# Editing an antibody Fv against a Shewanella DUF2492 protein

The starting design is an antibody Fv whose heavy chain (HC) and light chain (LC) sit against the helices and adjoining loops of a DUF2492 family protein from an unclassified Shewanella. All structures and outcomes here come from computation, not from experiment.

Target sequence: MTQSIHGHKVMDFMVELGLKVELDLIAAIQHQFGASQRFHTCSATDLDAKALLDFLKTKGKLVAIEGEQWQLAAGQKCDH

Starting design: VH: EVQLVESGGGLVQPGGSLRLSCAASGFTSGFYMEVWVRQAPGKGLEWVAFILDGIGSTYYADTMKGRFTISRDNSKNTLYLQMNSLRAEDTAVYYCTRRNVENPSKDVWGQGTLVTVSS VL: DIQMTQSPSSLSASVGDRVTITCSASSSIFYVYWYQQKPGKSPKPWIYRSSNLQSGVPSRFSGSGSGTDFTLTISSLQPEDFATYYCQHVQNSQYTFGQGTKVEIK

Folding the sequences together gives this model.
């Protein structure tokens, strides 16, 4: 079991990639970090890639654009 | 030491087809965006399509939709562009390029291959 | 889709001049990438992530900007800097270039 990775590192990766399709984002995160990798945020633990993206959506850090497509919101980091 | 070499360009009549190849050598392992970019004579750079090598996802510029197909052969480390229903406005130098997602200073371009679509 | 518009389309300048090229996105993006191209040659990577110079790029070049507005600046233009410069982004599953800025000798 690898150590949990903070969501900020995943957000930095998502910035470099620029993808808008959620399934491709999940596949890319799993390819880059490992299919079994767990993630955490300031207020959530033990997330897989899908749950991490859902968390970012609920926090307004990953926002909907047309259809089932998504975009990272500019420049927001967790202050906690 | 790292190198991209395009081939398969040439003269083709409107409505015809052509397959471009881009052979890669000397690259370290990593997660790359692999891209076809074209440049018509006297004009700017225009992306055609890209593929994410690690996951196989493909993306196309809207103007290329339905006529061009990007693919790769992992065993040959070669990127392809299948171009169908060619038109005069497809006349351009076609470049292949790779950029590492995590380390985008690793950004490599081939020398290009000329496609001429003319009667 | 997120469009990239460069300004100016072309400019004439003298050796030693300060030159600024702008690149405007139709909506917010994180980074731009700059390329230099000389006639008959492939584009050369020049600046990555908006402000980082590629290896071998002279320090008279700099990049800056965020959001929708980005610049490439040459502090003192040299004869080898006469070229066309392109900005580029990858946001929104695109690989989009600006239309280019041609820098010519006056």

Numbering runs sequentially along each chain, not by an antibody convention. Binder residues carry HC or LC, and residues without a prefix belong to the target.

The heavy chain covers a largely hydrophobic surface. HC F31 lies against F13, L17, A28 and H31, HC V101 against F13, E16 and L17, and HC I55 against A27, A28 and H31. HC L52 and HC Y59 meet L19, while HC S57 and HC Y59 hydrogen-bond to D24.

On the light chain, LC F30 and LC Y31 rest on V15. E16 takes a salt bridge from LC R49 and a hydrogen bond from LC Y33, and the backbones of LC N92 and LC S93 pair with that of G18. Each mutant is built on, and compared with, the running best, initially this design.

## 1. HC D107L and LC S50A

The mutant with HC D107L and LC S50A is predicted to be a better binder than the starting design. Neither position, in CDR-H3 and CDR-L2 respectively, holds a steady target contact before or after. Elsewhere, HC F50 now meets L19, and HC R99 gains a salt bridge to E16 and a hydrogen bond to its backbone.

Removing an aspartate may free the arginine in the same loop to face the target, but the two edits cannot be separated. Both carry forward into the running best.

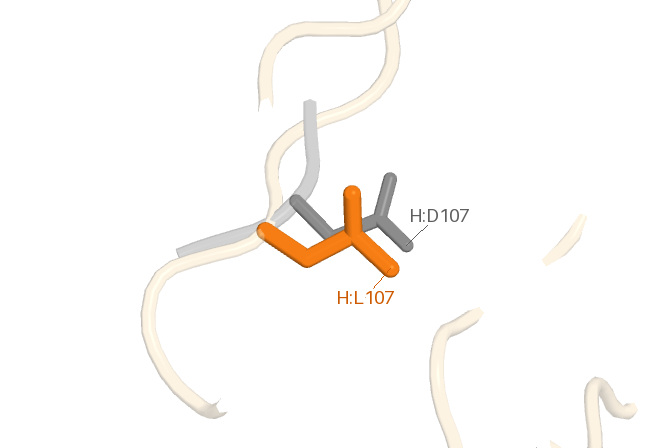
HC D107L, with the old side chain gray and the new one orange; target residues, blue in close-ups, are too distant to appear here. Here and below, any dashes link polar atoms that lie close in one sampled model; the text counts only contacts that most of the models share.

## 2. HC V101R

In the presence of HC V101R, predicted binding appears greatly diminished. The CDR-H3 valine fits against F13, E16 and L17, whereas the mutant cannot be placed reliably on the target. A long, charged side chain probably suits this mostly nonpolar spot poorly. The valine stays.

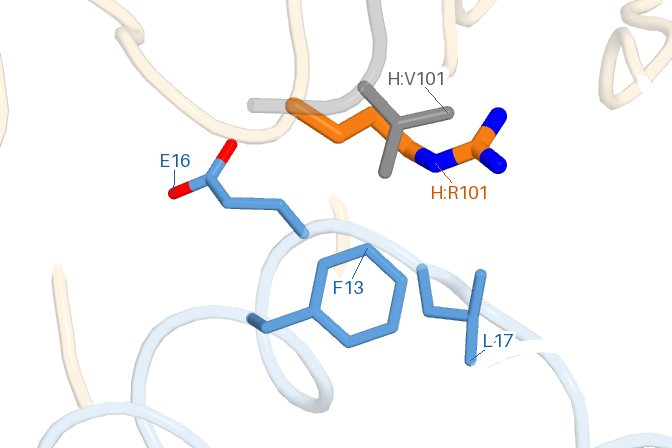
HC V101R beside target F13, E16 and L17.

## 3. HC R99N and LC F30A

For HC R99N with LC F30A, the computed binding outlook is strongly negative. Asparagine loses the arginine's hold on E16. In CDR-L1, the phenylalanine spans V15, L72, A73 and A74, while alanine reaches only V15. New contacts elsewhere, including HC M33 against L17, do not compensate. The lost charge pair and the lost aromatic surface could both contribute, and neither edit is kept.

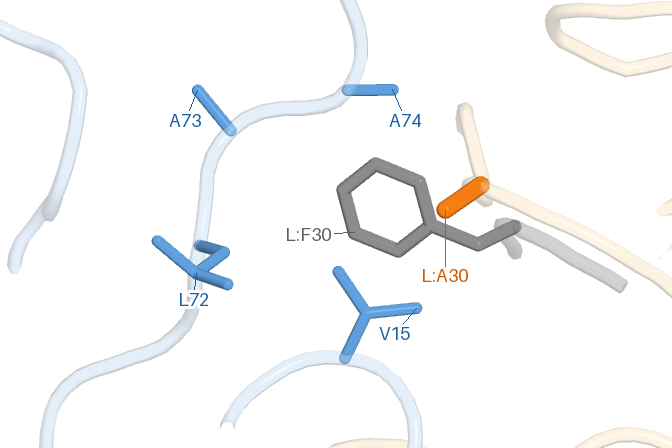
LC F30A with target V15, L72, A73 and A74.

## 4. HC G54D and LC Y31L

Together, HC G54D and LC Y31L are expected to impair binding severely. In the running best, HC G54 in CDR-H2 grazes H31 and LC Y31 in CDR-L1 rests on V15. The mutant has no trustworthy bound arrangement, so its contacts cannot tell us which edit is responsible. Both are dropped.

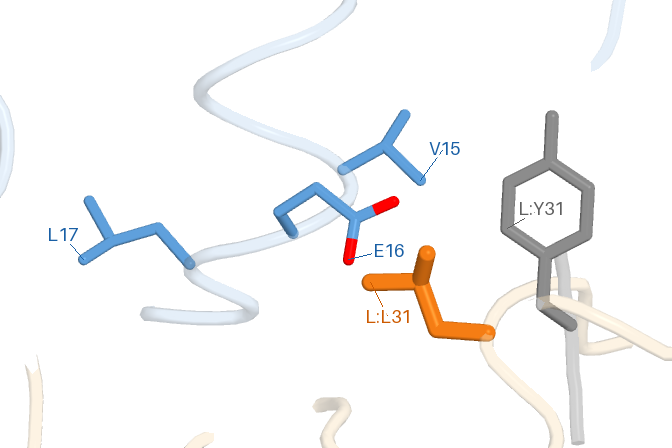
LC Y31L, laid onto the earlier design's pose, near target V15, E16 and L17.

## 5. LC R49Y

With LC R49Y, the binder is predicted to grip the target far worse. Tyrosine at this CDR-L2 position still lies against E16 and forms a hydrogen bond to it, but the salt bridge is gone. A neutral hydroxyl seems a poor substitute for a positive charge beside this carboxylate, so the arginine remains.

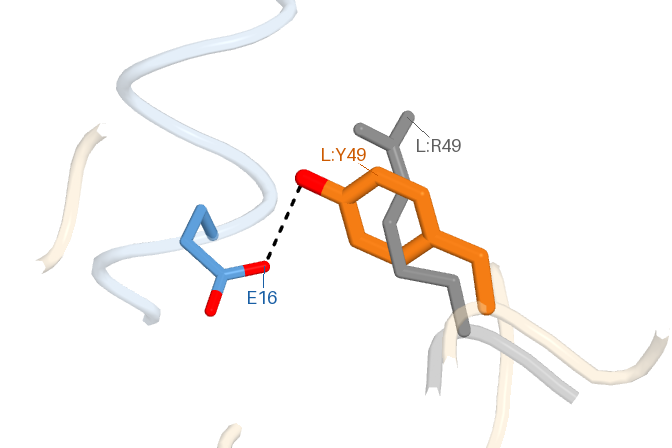
LC R49Y next to target E16.

## 6. LC Y31I

The LC Y31I mutant is modelled as about as good a binder as the running best. Isoleucine leans on V15 just as tyrosine does, which suggests that this contact needs neither a ring nor a hydroxyl. HC E102 also comes against Q32, with no clear net benefit. The edit is not carried forward.

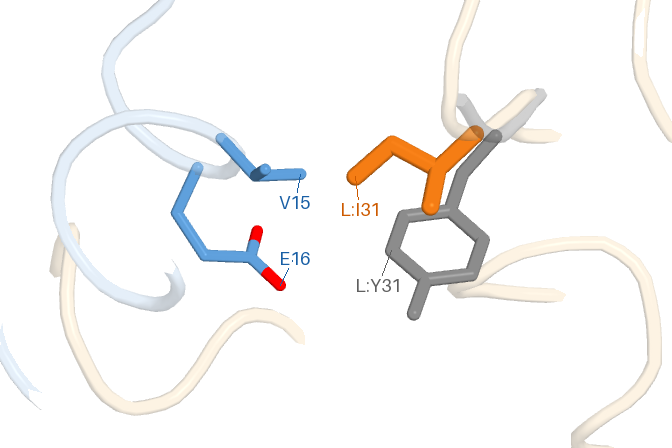
LC Y31I with target V15 and E16.

## 7. HC F50K and HC L52I

In the presence of HC F50K and HC L52I, computed binding appears essentially unaffected. Both lie in CDR-H2. Lysine gives up the phenylalanine's contact with L19 and only brushes L17, while isoleucine preserves the leucine's contacts with L17 and L19.

HC I55 leaves A27, A28 and H31 for L19, and HC Y59 gains a hydrogen bond to the G18 backbone. These gains and losses may roughly cancel. The running best is unchanged.

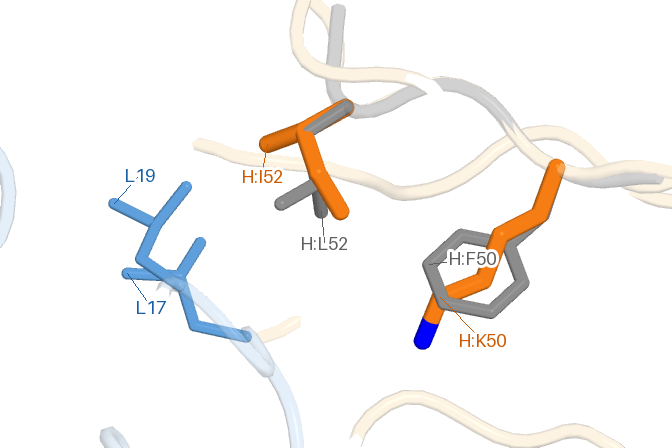
HC L52I and HC F50K near target L17 and L19, with the old binder laid onto the new pose.

## 8. HC L52Y and HC G54V

The predicted binding outlook for HC L52Y with HC G54V is negative. Tyrosine keeps the contacts with L17 and L19 and adds a hydrogen bond to the L17 backbone, and valine settles against H31, which glycine hardly reaches. However, HC F50 loses L19 and HC I55 loses H31. The larger side chains may be displacing their neighbours, so a local gain need not help the whole interface. Neither edit is kept.

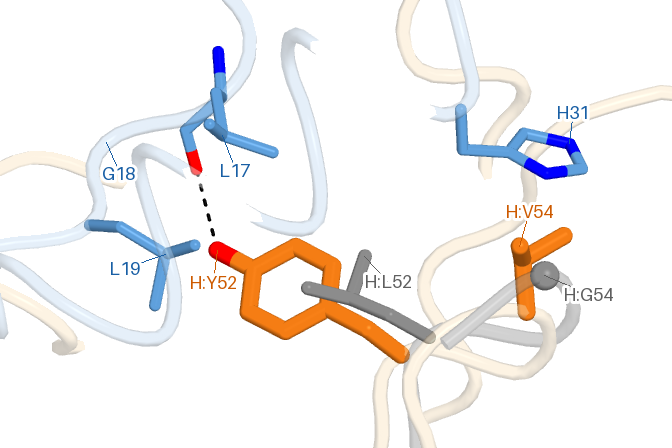
HC L52Y and HC G54V with target L17, G18, L19 and H31.

## 9. HC Y59W and LC R49W

HC Y59W and LC R49W together are predicted to impair binding greatly. Beforehand, HC Y59 in CDR-H2 touches L19 and hydrogen-bonds to D24, while LC R49 pairs with E16. Afterwards, no dependable pose emerges. Tryptophan offers neither the hydroxyl nor the charge, and mutant 5 suggests that losing the charge could be enough by itself. Both edits are discarded.

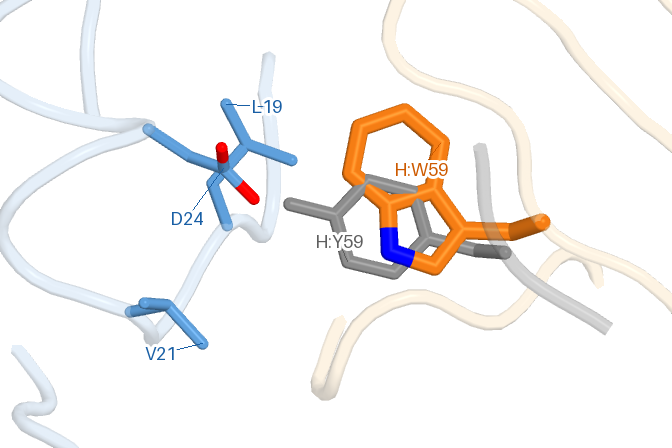
HC Y59W near target L19, V21 and D24.

## 10. HC V101K

With HC V101K, the modelled grip on the target is far weaker. The valine's fit against F13, E16 and L17 again gives way to an uncertain placement. Since lysine and arginine fare alike, this site seems to reject long, positive side chains, although length and charge are not separated. The running best stands.

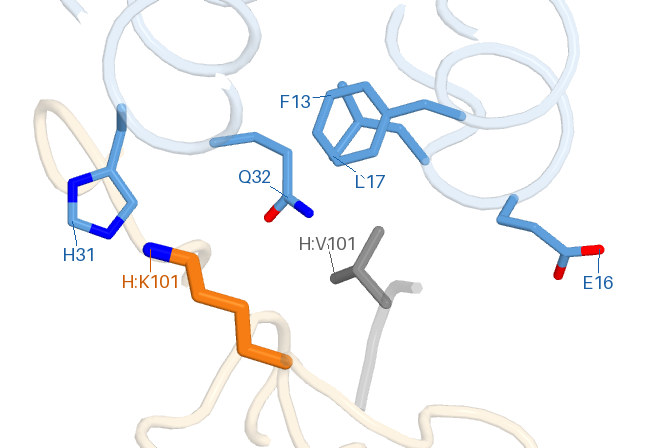
HC V101K, laid onto the earlier design's pose, with target F13, E16, L17, H31 and Q32.

## 11. HC M33R

The HC M33R mutant is predicted to be a better binder than the running best. Methionine at this CDR-H1 position only skims L17, whereas arginine hydrogen-bonds to the backbones of E16 and L17. These residues end a helix, where carbonyl oxygens often lack partners, so a positive hydrogen-bond donor plausibly suits the spot.

HC E102 also meets Q32. HC R99 gives up its bond to the E16 backbone and LC R49 its packing against E16, but both keep their salt bridges. HC M33R joins the running best.

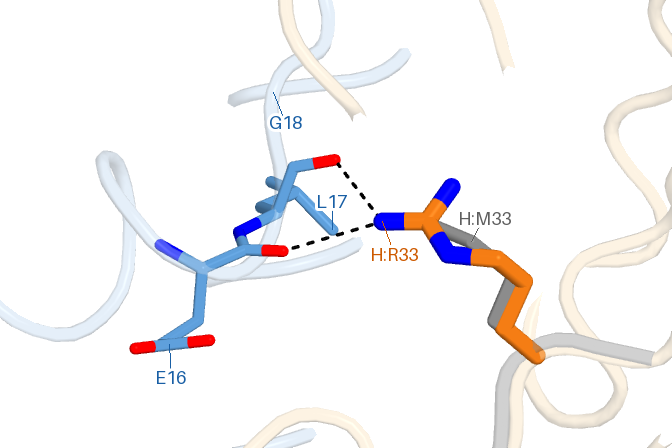
HC M33R beside target E16, L17 and G18.

## 12. HC F31I

In the presence of HC F31I, predicted binding appears diminished. The CDR-H1 phenylalanine bridges F13 and L17 on one helical stretch and A28 and H31 on another. Isoleucine retains only A28 and H31. It is similarly hydrophobic but apparently lacks the reach of the ring, and the edit is dropped.

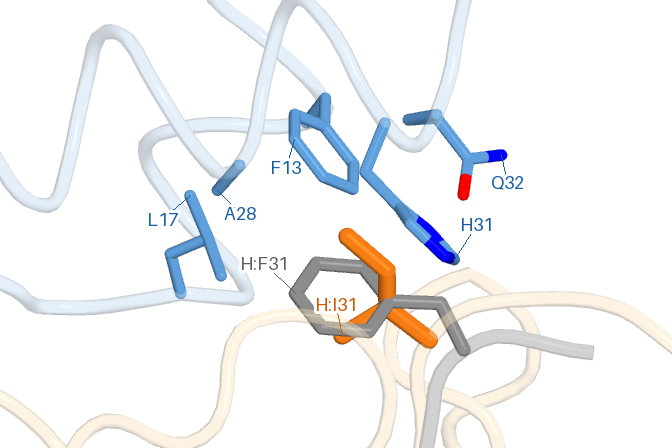
HC F31I among target F13, L17, A28, H31 and Q32.

## 13. LC N92S

For LC N92S, the computed binding outlook is negative. Serine at this CDR-L3 position keeps the backbone pairing with G18 and adds a hydrogen bond to Q71, but neighbouring LC Q91 loses its bond to the V15 backbone. The lost bond may be worth more than the new one, though the contacts do not settle this. The asparagine stays.

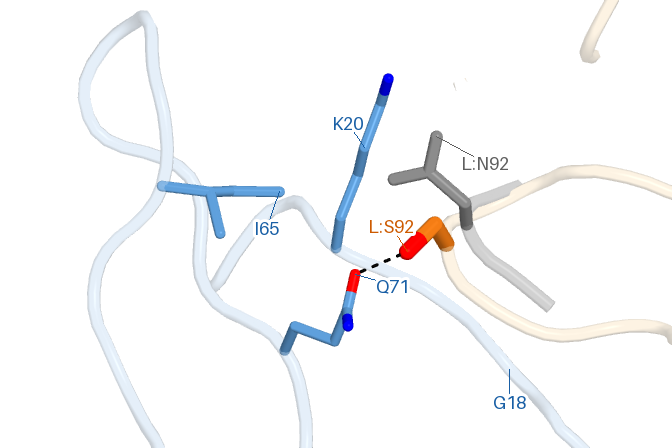
LC N92S with target G18, K20, I65 and Q71.

## 14. HC I55L and LC R49L

HC I55L with LC R49L is expected to impair binding sharply. The new CDR-H2 leucine covers A27, A28 and H31 as isoleucine does, although nearby HC S57 loses its hydrogen bond to D24. LC L49 cannot form a salt bridge and scarcely reaches E16. That loss is the likelier cause given mutant 5, but the heavy-chain edit may contribute. Neither is kept.

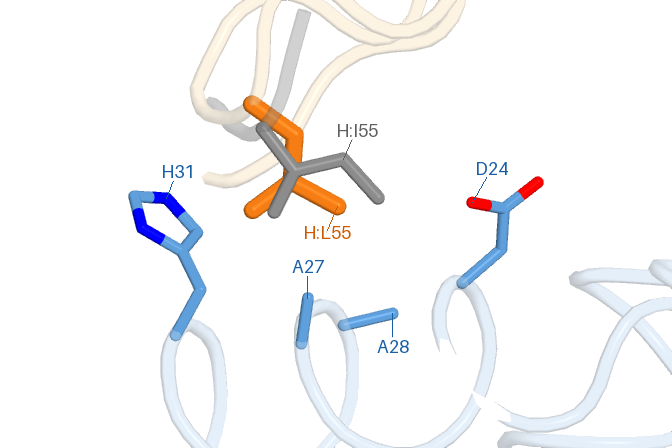
HC I55L with target D24, A27, A28 and H31.

## 15. HC I55V and HC V101A

With HC I55V and HC V101A, the binder is predicted to grip the target less well. HC V55 still covers A27, A28 and H31. HC A101, however, loses F13 and makes only glancing contact with E16 and L17, and HC R99 loses its salt bridge. Alanine may underfill the site, although it is not tested alone. Both edits are set aside.

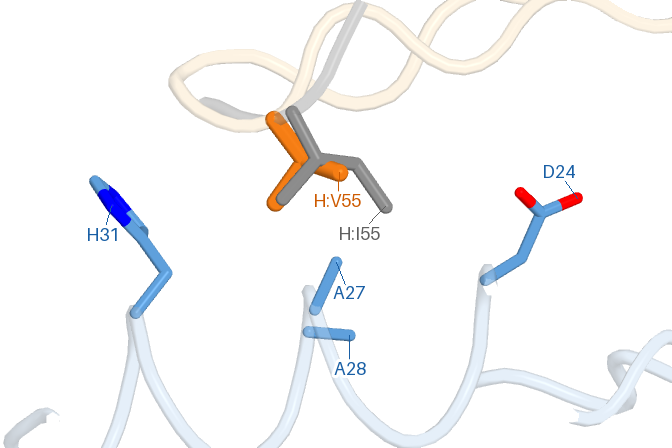
HC I55V with target D24, A27, A28 and H31.

## 16. HC F31Y and LC R49M

The mutant with HC F31Y and LC R49M is modelled as a far worse binder than the running best. Tyrosine holds F13, A28 and H31 but loses L17. Methionine is long and flexible like arginine, yet it is uncharged and makes no lasting target contact. The missing salt bridge to E16 again offers an explanation, leaving the tyrosine's share unknown. Neither edit carries forward.

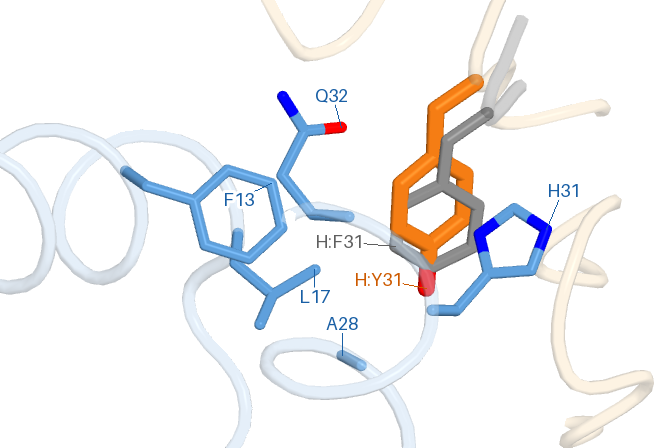
HC F31Y among target F13, L17, A28, H31 and Q32.

## 17. HC R99F

In the presence of HC R99F, computed binding appears diminished. The CDR-H3 salt bridge to E16 is replaced by a marginal contact from the ring. This single edit suggests that E16 benefits from another positive partner even with LC R49 present, and that bulk is no substitute. The arginine is retained.

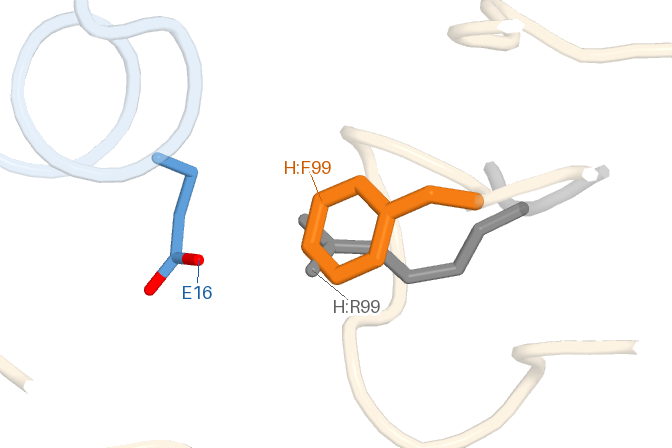
HC R99F next to target E16.

## 18. HC R33S and HC R99Y

The predicted binding outlook for HC R33S with HC R99Y is strongly negative. Neither new residue engages the target steadily, so the bonds to the E16 and L17 backbones disappear along with the heavy chain's salt bridge. HC F31 also slips off L17. The drop is larger than in mutant 17, consistent with both arginines contributing, although the replacement for HC R99 differs. Both edits are dropped.

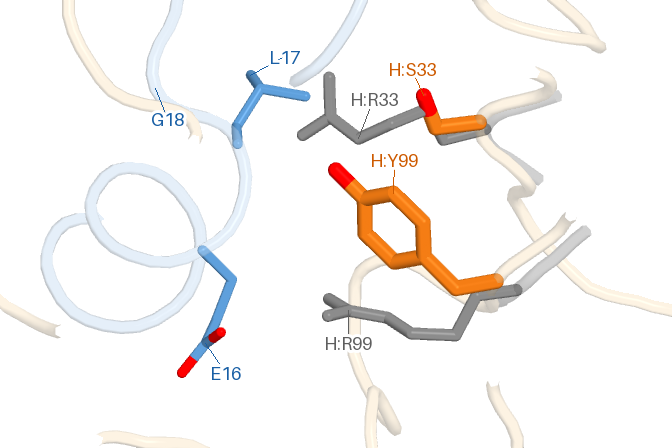
HC R33S and HC R99Y with target E16, L17 and G18.

## What this target wants from a binder

The overall best is mutant 11, which carries HC M33R, HC D107L and LC S50A. It is predicted to bind far better than the starting design, and its interface is modelled with confidence.

Final design: VH: EVQLVESGGGLVQPGGSLRLSCAASGFTSGFYREVWVRQAPGKGLEWVAFILDGIGSTYYADTMKGRFTISRDNSKNTLYLQMNSLRAEDTAVYYCTRRNVENPSKLVWGQGTLVTVSS VL: DIQMTQSPSSLSASVGDRVTITCSASSSIFYVYWYQQKPGKSPKPWIYRASNLQSGVPSRFSGSGSGTDFTLTISSLQPEDFATYYCQHVQNSQYTFGQGTKVEIK

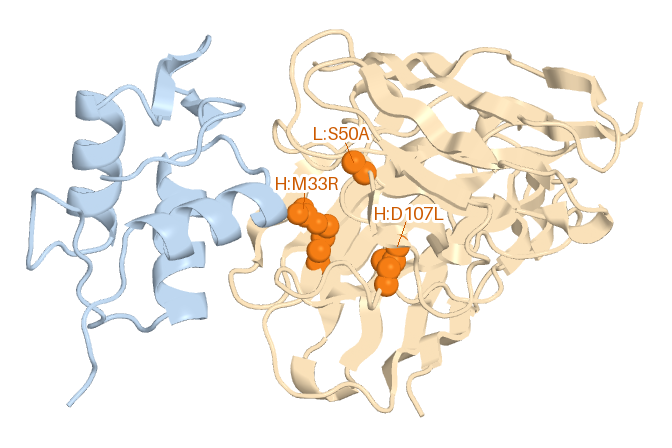
The whole final complex, with the target pale blue, the binder pale orange and the side chains that differ from the start as orange spheres.

The predictions favor positive charge and hydrogen-bond donors around E16 and the end of its helix. LC R49 and HC R99 form salt bridges to its side chain, LC Y33 adds a hydrogen bond, and HC R33 engages the backbones of E16 and L17. They also favor keeping HC L107 and LC A50 as a pair, whose benefit appears indirect.

Over F13, L17 and L19, they favor nonpolar side chains of suitable size: a ring at HC F31, a compact branched residue at HC V101 and an aliphatic one at HC L52. The best design also retains LC F30 across V15 and L72 to A74, the hydroxyls of HC S57 and HC Y59 at D24, and the CDR-L3 backbone pairing with G18, where LC N92 is preferred to serine. There is some latitude at LC Y31, which accepts isoleucine, and in CDR-H2, which tolerates HC F50K with HC L52I.

The predictions argue against neutral replacements for the arginines around E16, against trimming the side chains that reach F13, and against long, positive residues in place of HC V101.